The starting design is a 67-residue, three-helix minibinder against bacterial SsrA-binding protein.

Target: MVRLNMAHYAENRKARFDYEILEKYESGIELLGSEVKSVRGGQMSLEGAFVIVRGGECFLINANVPAYQPKNAPKDYDPLRNRKLLLTKKEIAELAGSEKNKSLTIVPISVYNKGRKIKVEIALVKGKKKRDKRETIKKRETDREIRREIKER

Starting binder: DEPETPEVLNRNIPLFKLFKKALVHGDEPPDRVRELVRKSPLTKKWKRNMLRFTDWFEGLEKEEAAQ

Binder helices 1 and 3 lay F16, F53, W56 and F57 across the target's strands, covering a hydrophobic patch of target F50, I52, F59 and I61. Binder F19 and L36 meet I146 on a target helix, and salt bridges link binder D27, R52 and E61 to target K102, D78 and R54, respectively. All structures here are predicted, and every effect reflects a computed score for the interface, not a measurement. Residues belong to the binder unless marked as the target's.

## Mutant 1

P6E+L18R+E61L ranks better than the start and becomes the incumbent. Where P6 had no lasting contact, E6 forms a salt bridge with target K14, a plausible source of the gain, though not isolated. R18 lies against target K138, whereas leucine met target K139. L61 gives up the salt bridge to target R54, but E64 takes it over.

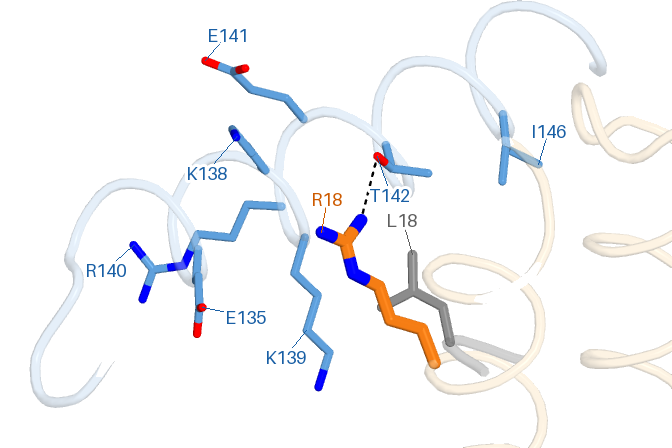
L18R near target K138 and K139, with the old side chain gray, the new one orange and target residues blue. Throughout, dashed lines are the polar contacts of just the one model drawn; the text goes by what most predictions agree on, which may be fewer bonds.

## Mutant 2

I13R+R32A ranks far worse. I13 sat against target K14 and G48, while R32 only grazed target I150. The mutant cannot be placed reliably, but putting arginine beside a target lysine probably swaps useful packing for repulsion.

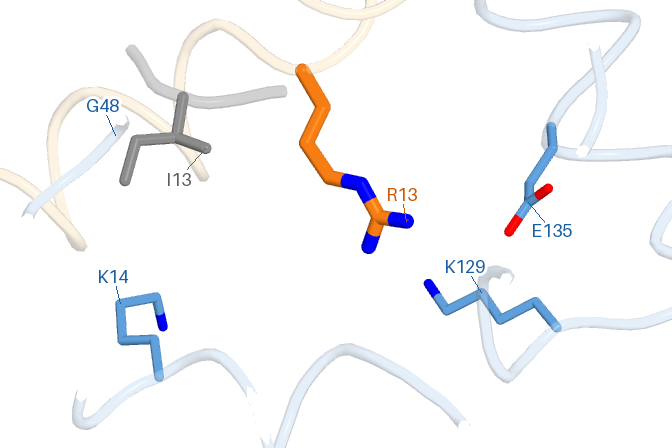
I13R overlaid on the incumbent's pose, near target K14 and G48.

## Mutant 3

With N10S+V24E+L36M, the modelled interface deteriorates sharply. N10 had hydrogen bonded to target K14, V24 brushed target I52 and R54, and L36 brushed target I146. A charge at the hydrophobic patch's edge may be costly, but with no trustworthy pose the blame stays open.

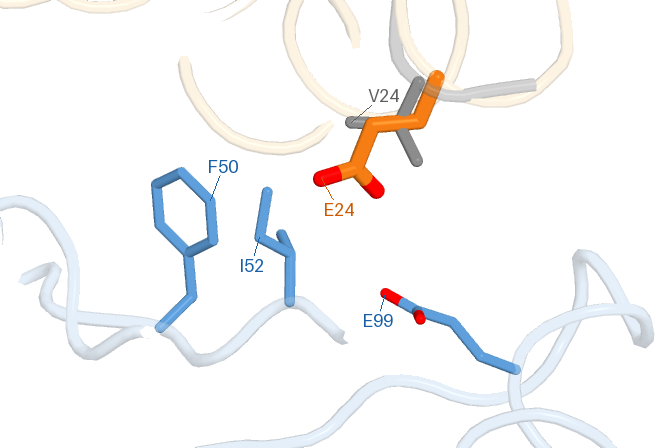
V24E overlaid on the incumbent's pose, near target F50, I52 and E99.

## Mutant 4

I13W+E35W+W56Q is computed to be highly unfavorable, and its placement is uncertain. W56 covered target I52, F59, I61 and N82, a surface that a smaller, polar glutamine is unlikely to fill. Tryptophan at 13 may also crowd target K14 and G48. E35 had no regular partner.

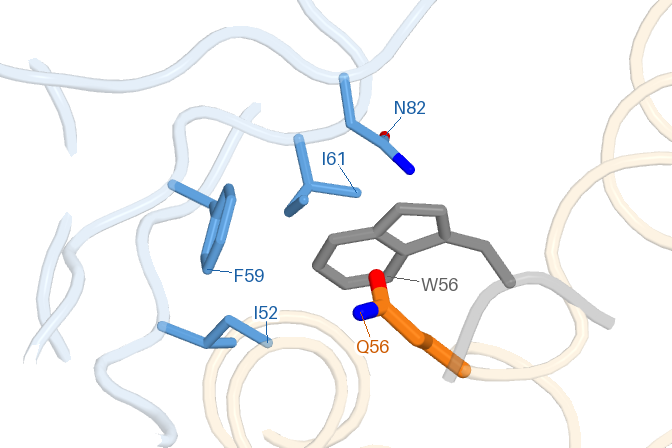
W56Q superimposed on the incumbent, among target I52, F59, I61 and N82.

## Mutant 5

By the score, H25W+K39S+E64Q is far inferior. All three replaced residues had partners: H25 with target K100 and K102, K39 with target I150, and E64 with target R54. No dependable pose emerges, though neutral glutamine could not preserve that last salt bridge in any case.

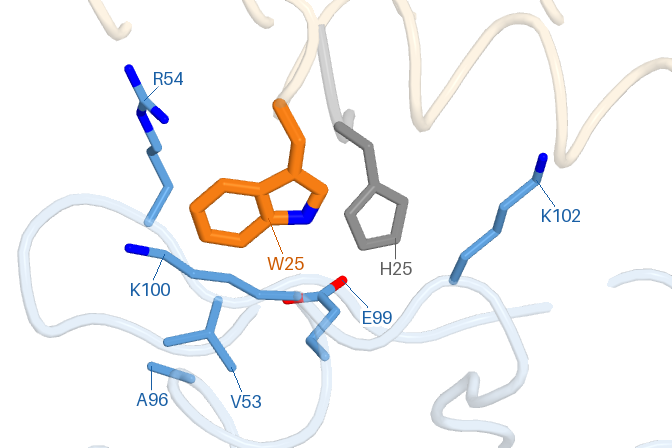
H25W near target E99, K100 and K102.

## Mutant 6

K17A+E28G+L61Y ranks much worse. K17 loses its light touch on target Y19 and T105, position 61 loses its own on target R54, and position 28 holds no contact either way. Such small losses do not explain so large a drop.

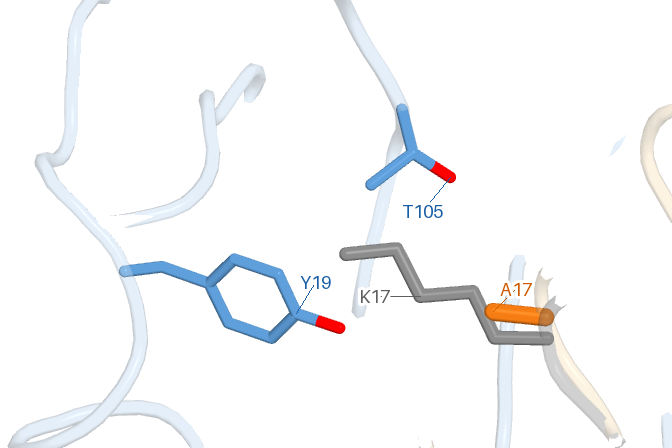
K17A beside target Y19 and T105.

## Mutant 7

R18N+D27Q+E64F makes the modelled interface deteriorate severely, leaving no credible pose. It removes the acids that paired with target K102 and R54, along with the long side chain resting on target K138. Losing two salt bridges together is a likely cause.

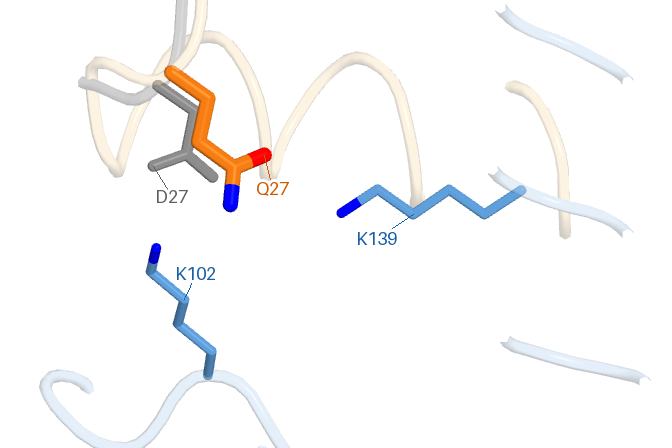
D27Q overlaid on the incumbent's pose, with target K102 and K139.

## Mutant 8

With P14A+L36M+K39A, the modelled interface improves, giving a new incumbent. M36 packs against target I146, which leucine only skimmed. A39 reaches target I146, E149 and I150, where lysine met just the last, and S40 also settles onto target I146. A flexible methionine and a small alanine may let helix 2 nestle against the target helix. A14 merely grazes target E135, though removing proline could steady helix 1.

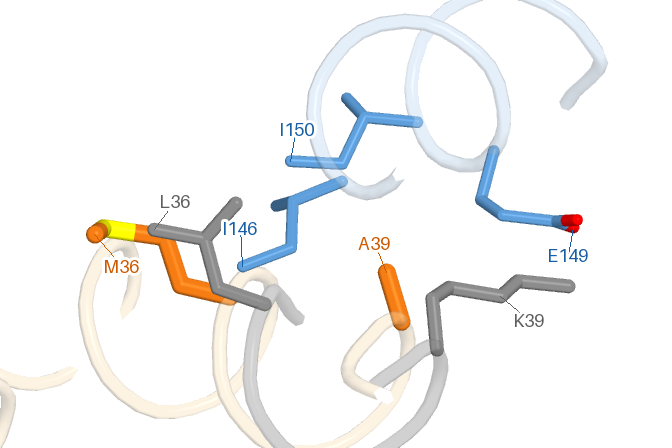
K39A and L36M against target I146, E149 and I150.

## Mutant 9

N10D+E35K ranks about level and is not kept. D10 turns the hydrogen bond with target K14 into a salt bridge but sits near the like charge of target D18. K35 loosens the packing that E35 now has on target I150. Gains and costs may cancel.

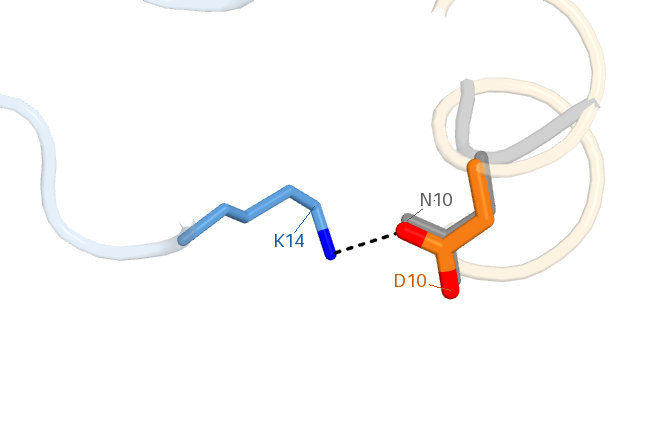
N10D beside target K14.

## Mutant 10

H25W+S40F+W56K is far inferior by the score and has no reliable placement. Lysine replaces the ring covering target I52, F59 and N82, presumably a poor match for that largely nonpolar surface. Added bulk may also crowd position 25 against target K100 and K102, and position 40 against target I146.

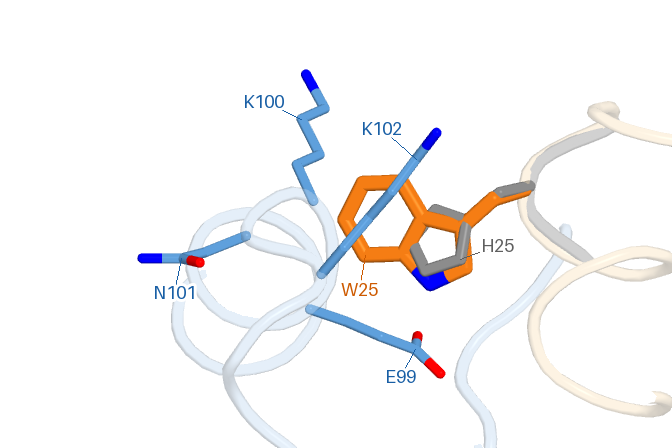
H25W superimposed on the incumbent, near target E99, K100, N101 and K102.

## Mutant 11

A14K+R18W+W46V is computed to be strongly unfavorable. In the incumbent, R18 lies along target K139 and pairs with target D143, a salt bridge tryptophan cannot make. A14 lightly touched target E135, as W46 did target E47, G48 and N62. The new pose is too uncertain to separate these effects.

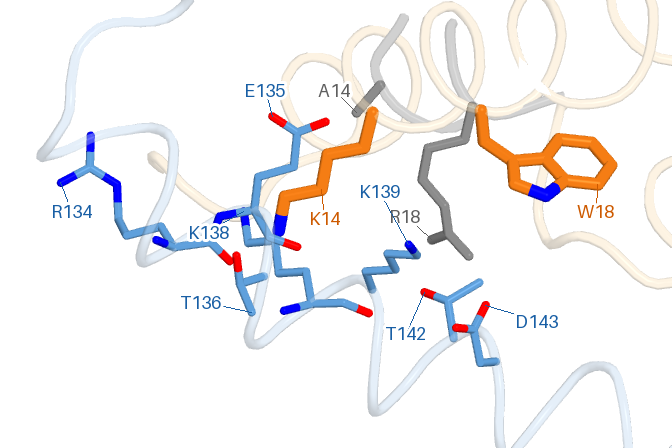
R18W and A14K overlaid on the incumbent's pose, near target E135, K139 and D143.

## Mutant 12

K17G+V24E+M50S ranks worse. Glycine gives up most of K17's packing on target F50 and may loosen the helix. E24 retains contact with target I52 and adds a backbone hydrogen bond to target R54, but brings its negative charge near target E99. Position 50 has no steady partner before or after, while F19 comes off target I146.

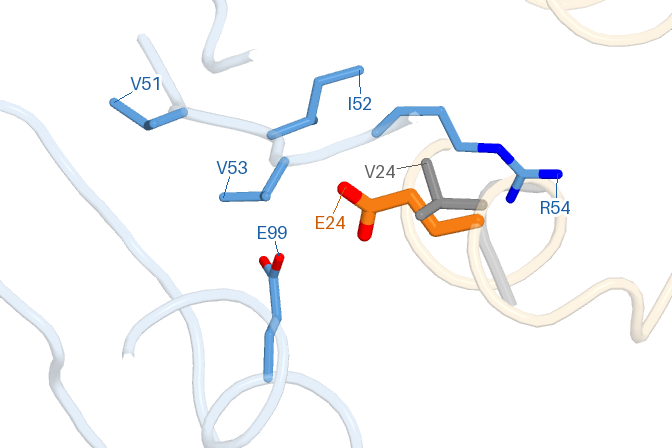
V24E near target I52, R54 and E99.

## Mutant 13

With I13M+H25Y+A39V, the modelled interface deteriorates greatly. I13 fitted against target K14, G48 and F50, whereas methionine only skims target D18 and Y19. Y25 leaves target K100 and K102 to hydrogen bond with target E99, and V39 loses target I150. The new bond apparently cannot repay the lost packing.

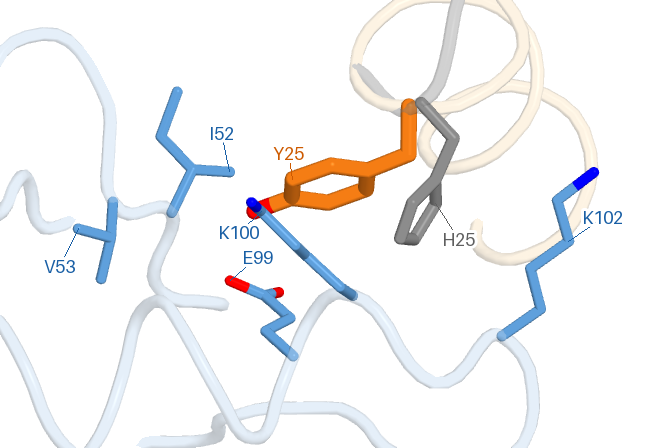
H25Y near target E99, K100 and K102.

## Mutant 14

N10Q+L61D ranks far worse, with no convincing pose. N10 hydrogen bonded to target K14, and L61 had only glancing contact with target R54. Glutamine's extra length and aspartate's poor helix propensity could matter, but the contacts leave the size of the loss unexplained.

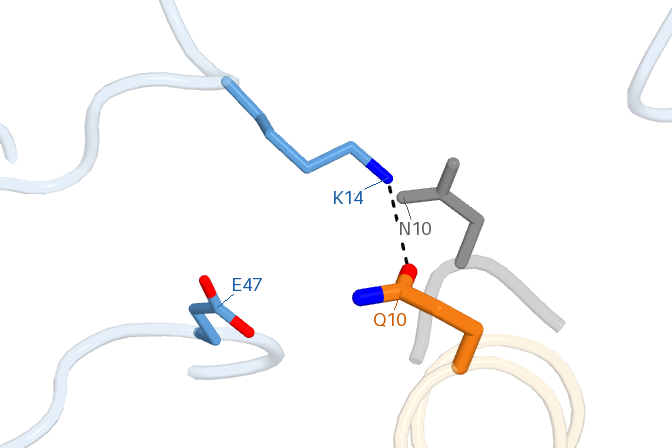
N10Q near target K14 and E47.

## Mutant 15

E6P+K17G is computed to be unfavorable. Restoring proline removes the salt bridge to target K14, and glycine abandons target F50. R18 also slips off target K139. This fits useful roles for E6 and K17 without telling which matters more.

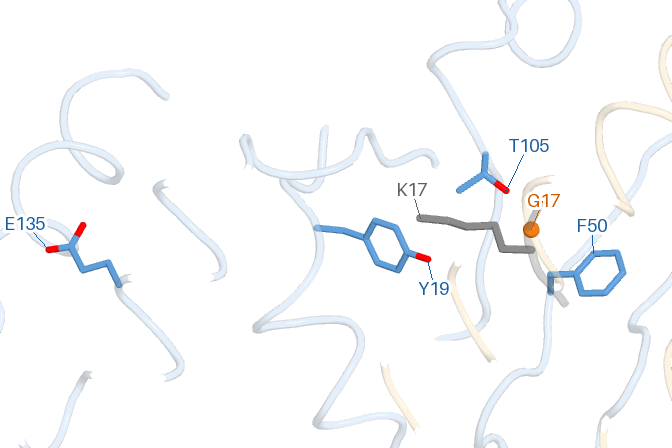
K17G near target Y19, F50 and T105.

## Mutant 16

N10S+K20L is superior by the score and is kept. Serine preserves the hydrogen bond to target K14. K20 lay on target F50, I52 and I61, and leucine covers the first two without bringing a charge onto the hydrophobic patch, which is the likelier benefit. W56 also picks up target I61, and K21 packs against target T105.

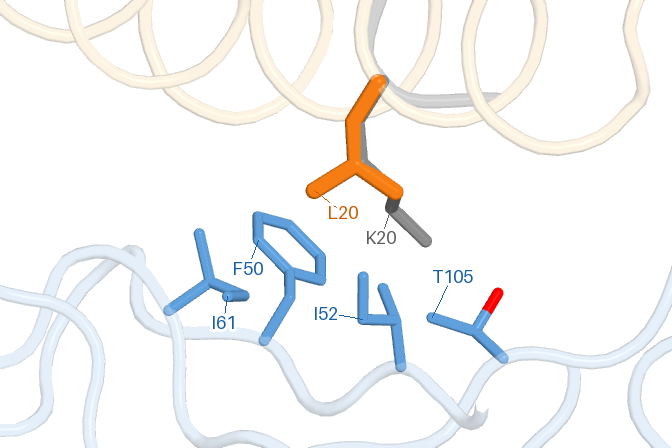
K20L among target F50, I52, I61 and T105.

## What this target wants

Mutant 16 is the best design and ranks far better than the start, with a confidently predicted interface. It carries P6E+N10S+P14A+L18R+K20L+L36M+K39A+E61L.

Final binder: DEPETEEVLSRNIALFKRFLKALVHGDEPPDRVREMVRASPLTKKWKRNMLRFTDWFEGLLKEEAAQ

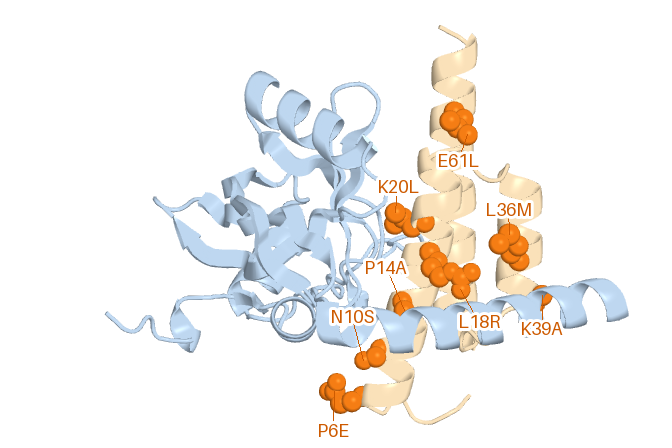
The final complex, with the target pale blue, the binder pale orange and side chains that differ from the start as orange spheres.

The predictions favor a nonpolar core, with F16, L20, V24, F53, W56 and F57 covering target F50, I52, F59 and I61, and with I13 and the long side chain of K17 also against target F50. Along the target helix around I146, they favor hydrophobic F19 and M36 beside small residues at 39 and 40. At the rim they favor matched polar partners: E6 and a short hydrogen-bonding residue at 10 for target K14, R18 for target D143, H25 and D27 for target K102, R52 for target D78, and E64 for target R54.

Changes always came in groups, so single-position lessons remain inferences. With that caveat, the predictions argue against replacing I13, putting polar residues at 56, shortening 17, adding an acid at 24, enlarging the ring at 25, or neutralizing the acids at 27 and 64.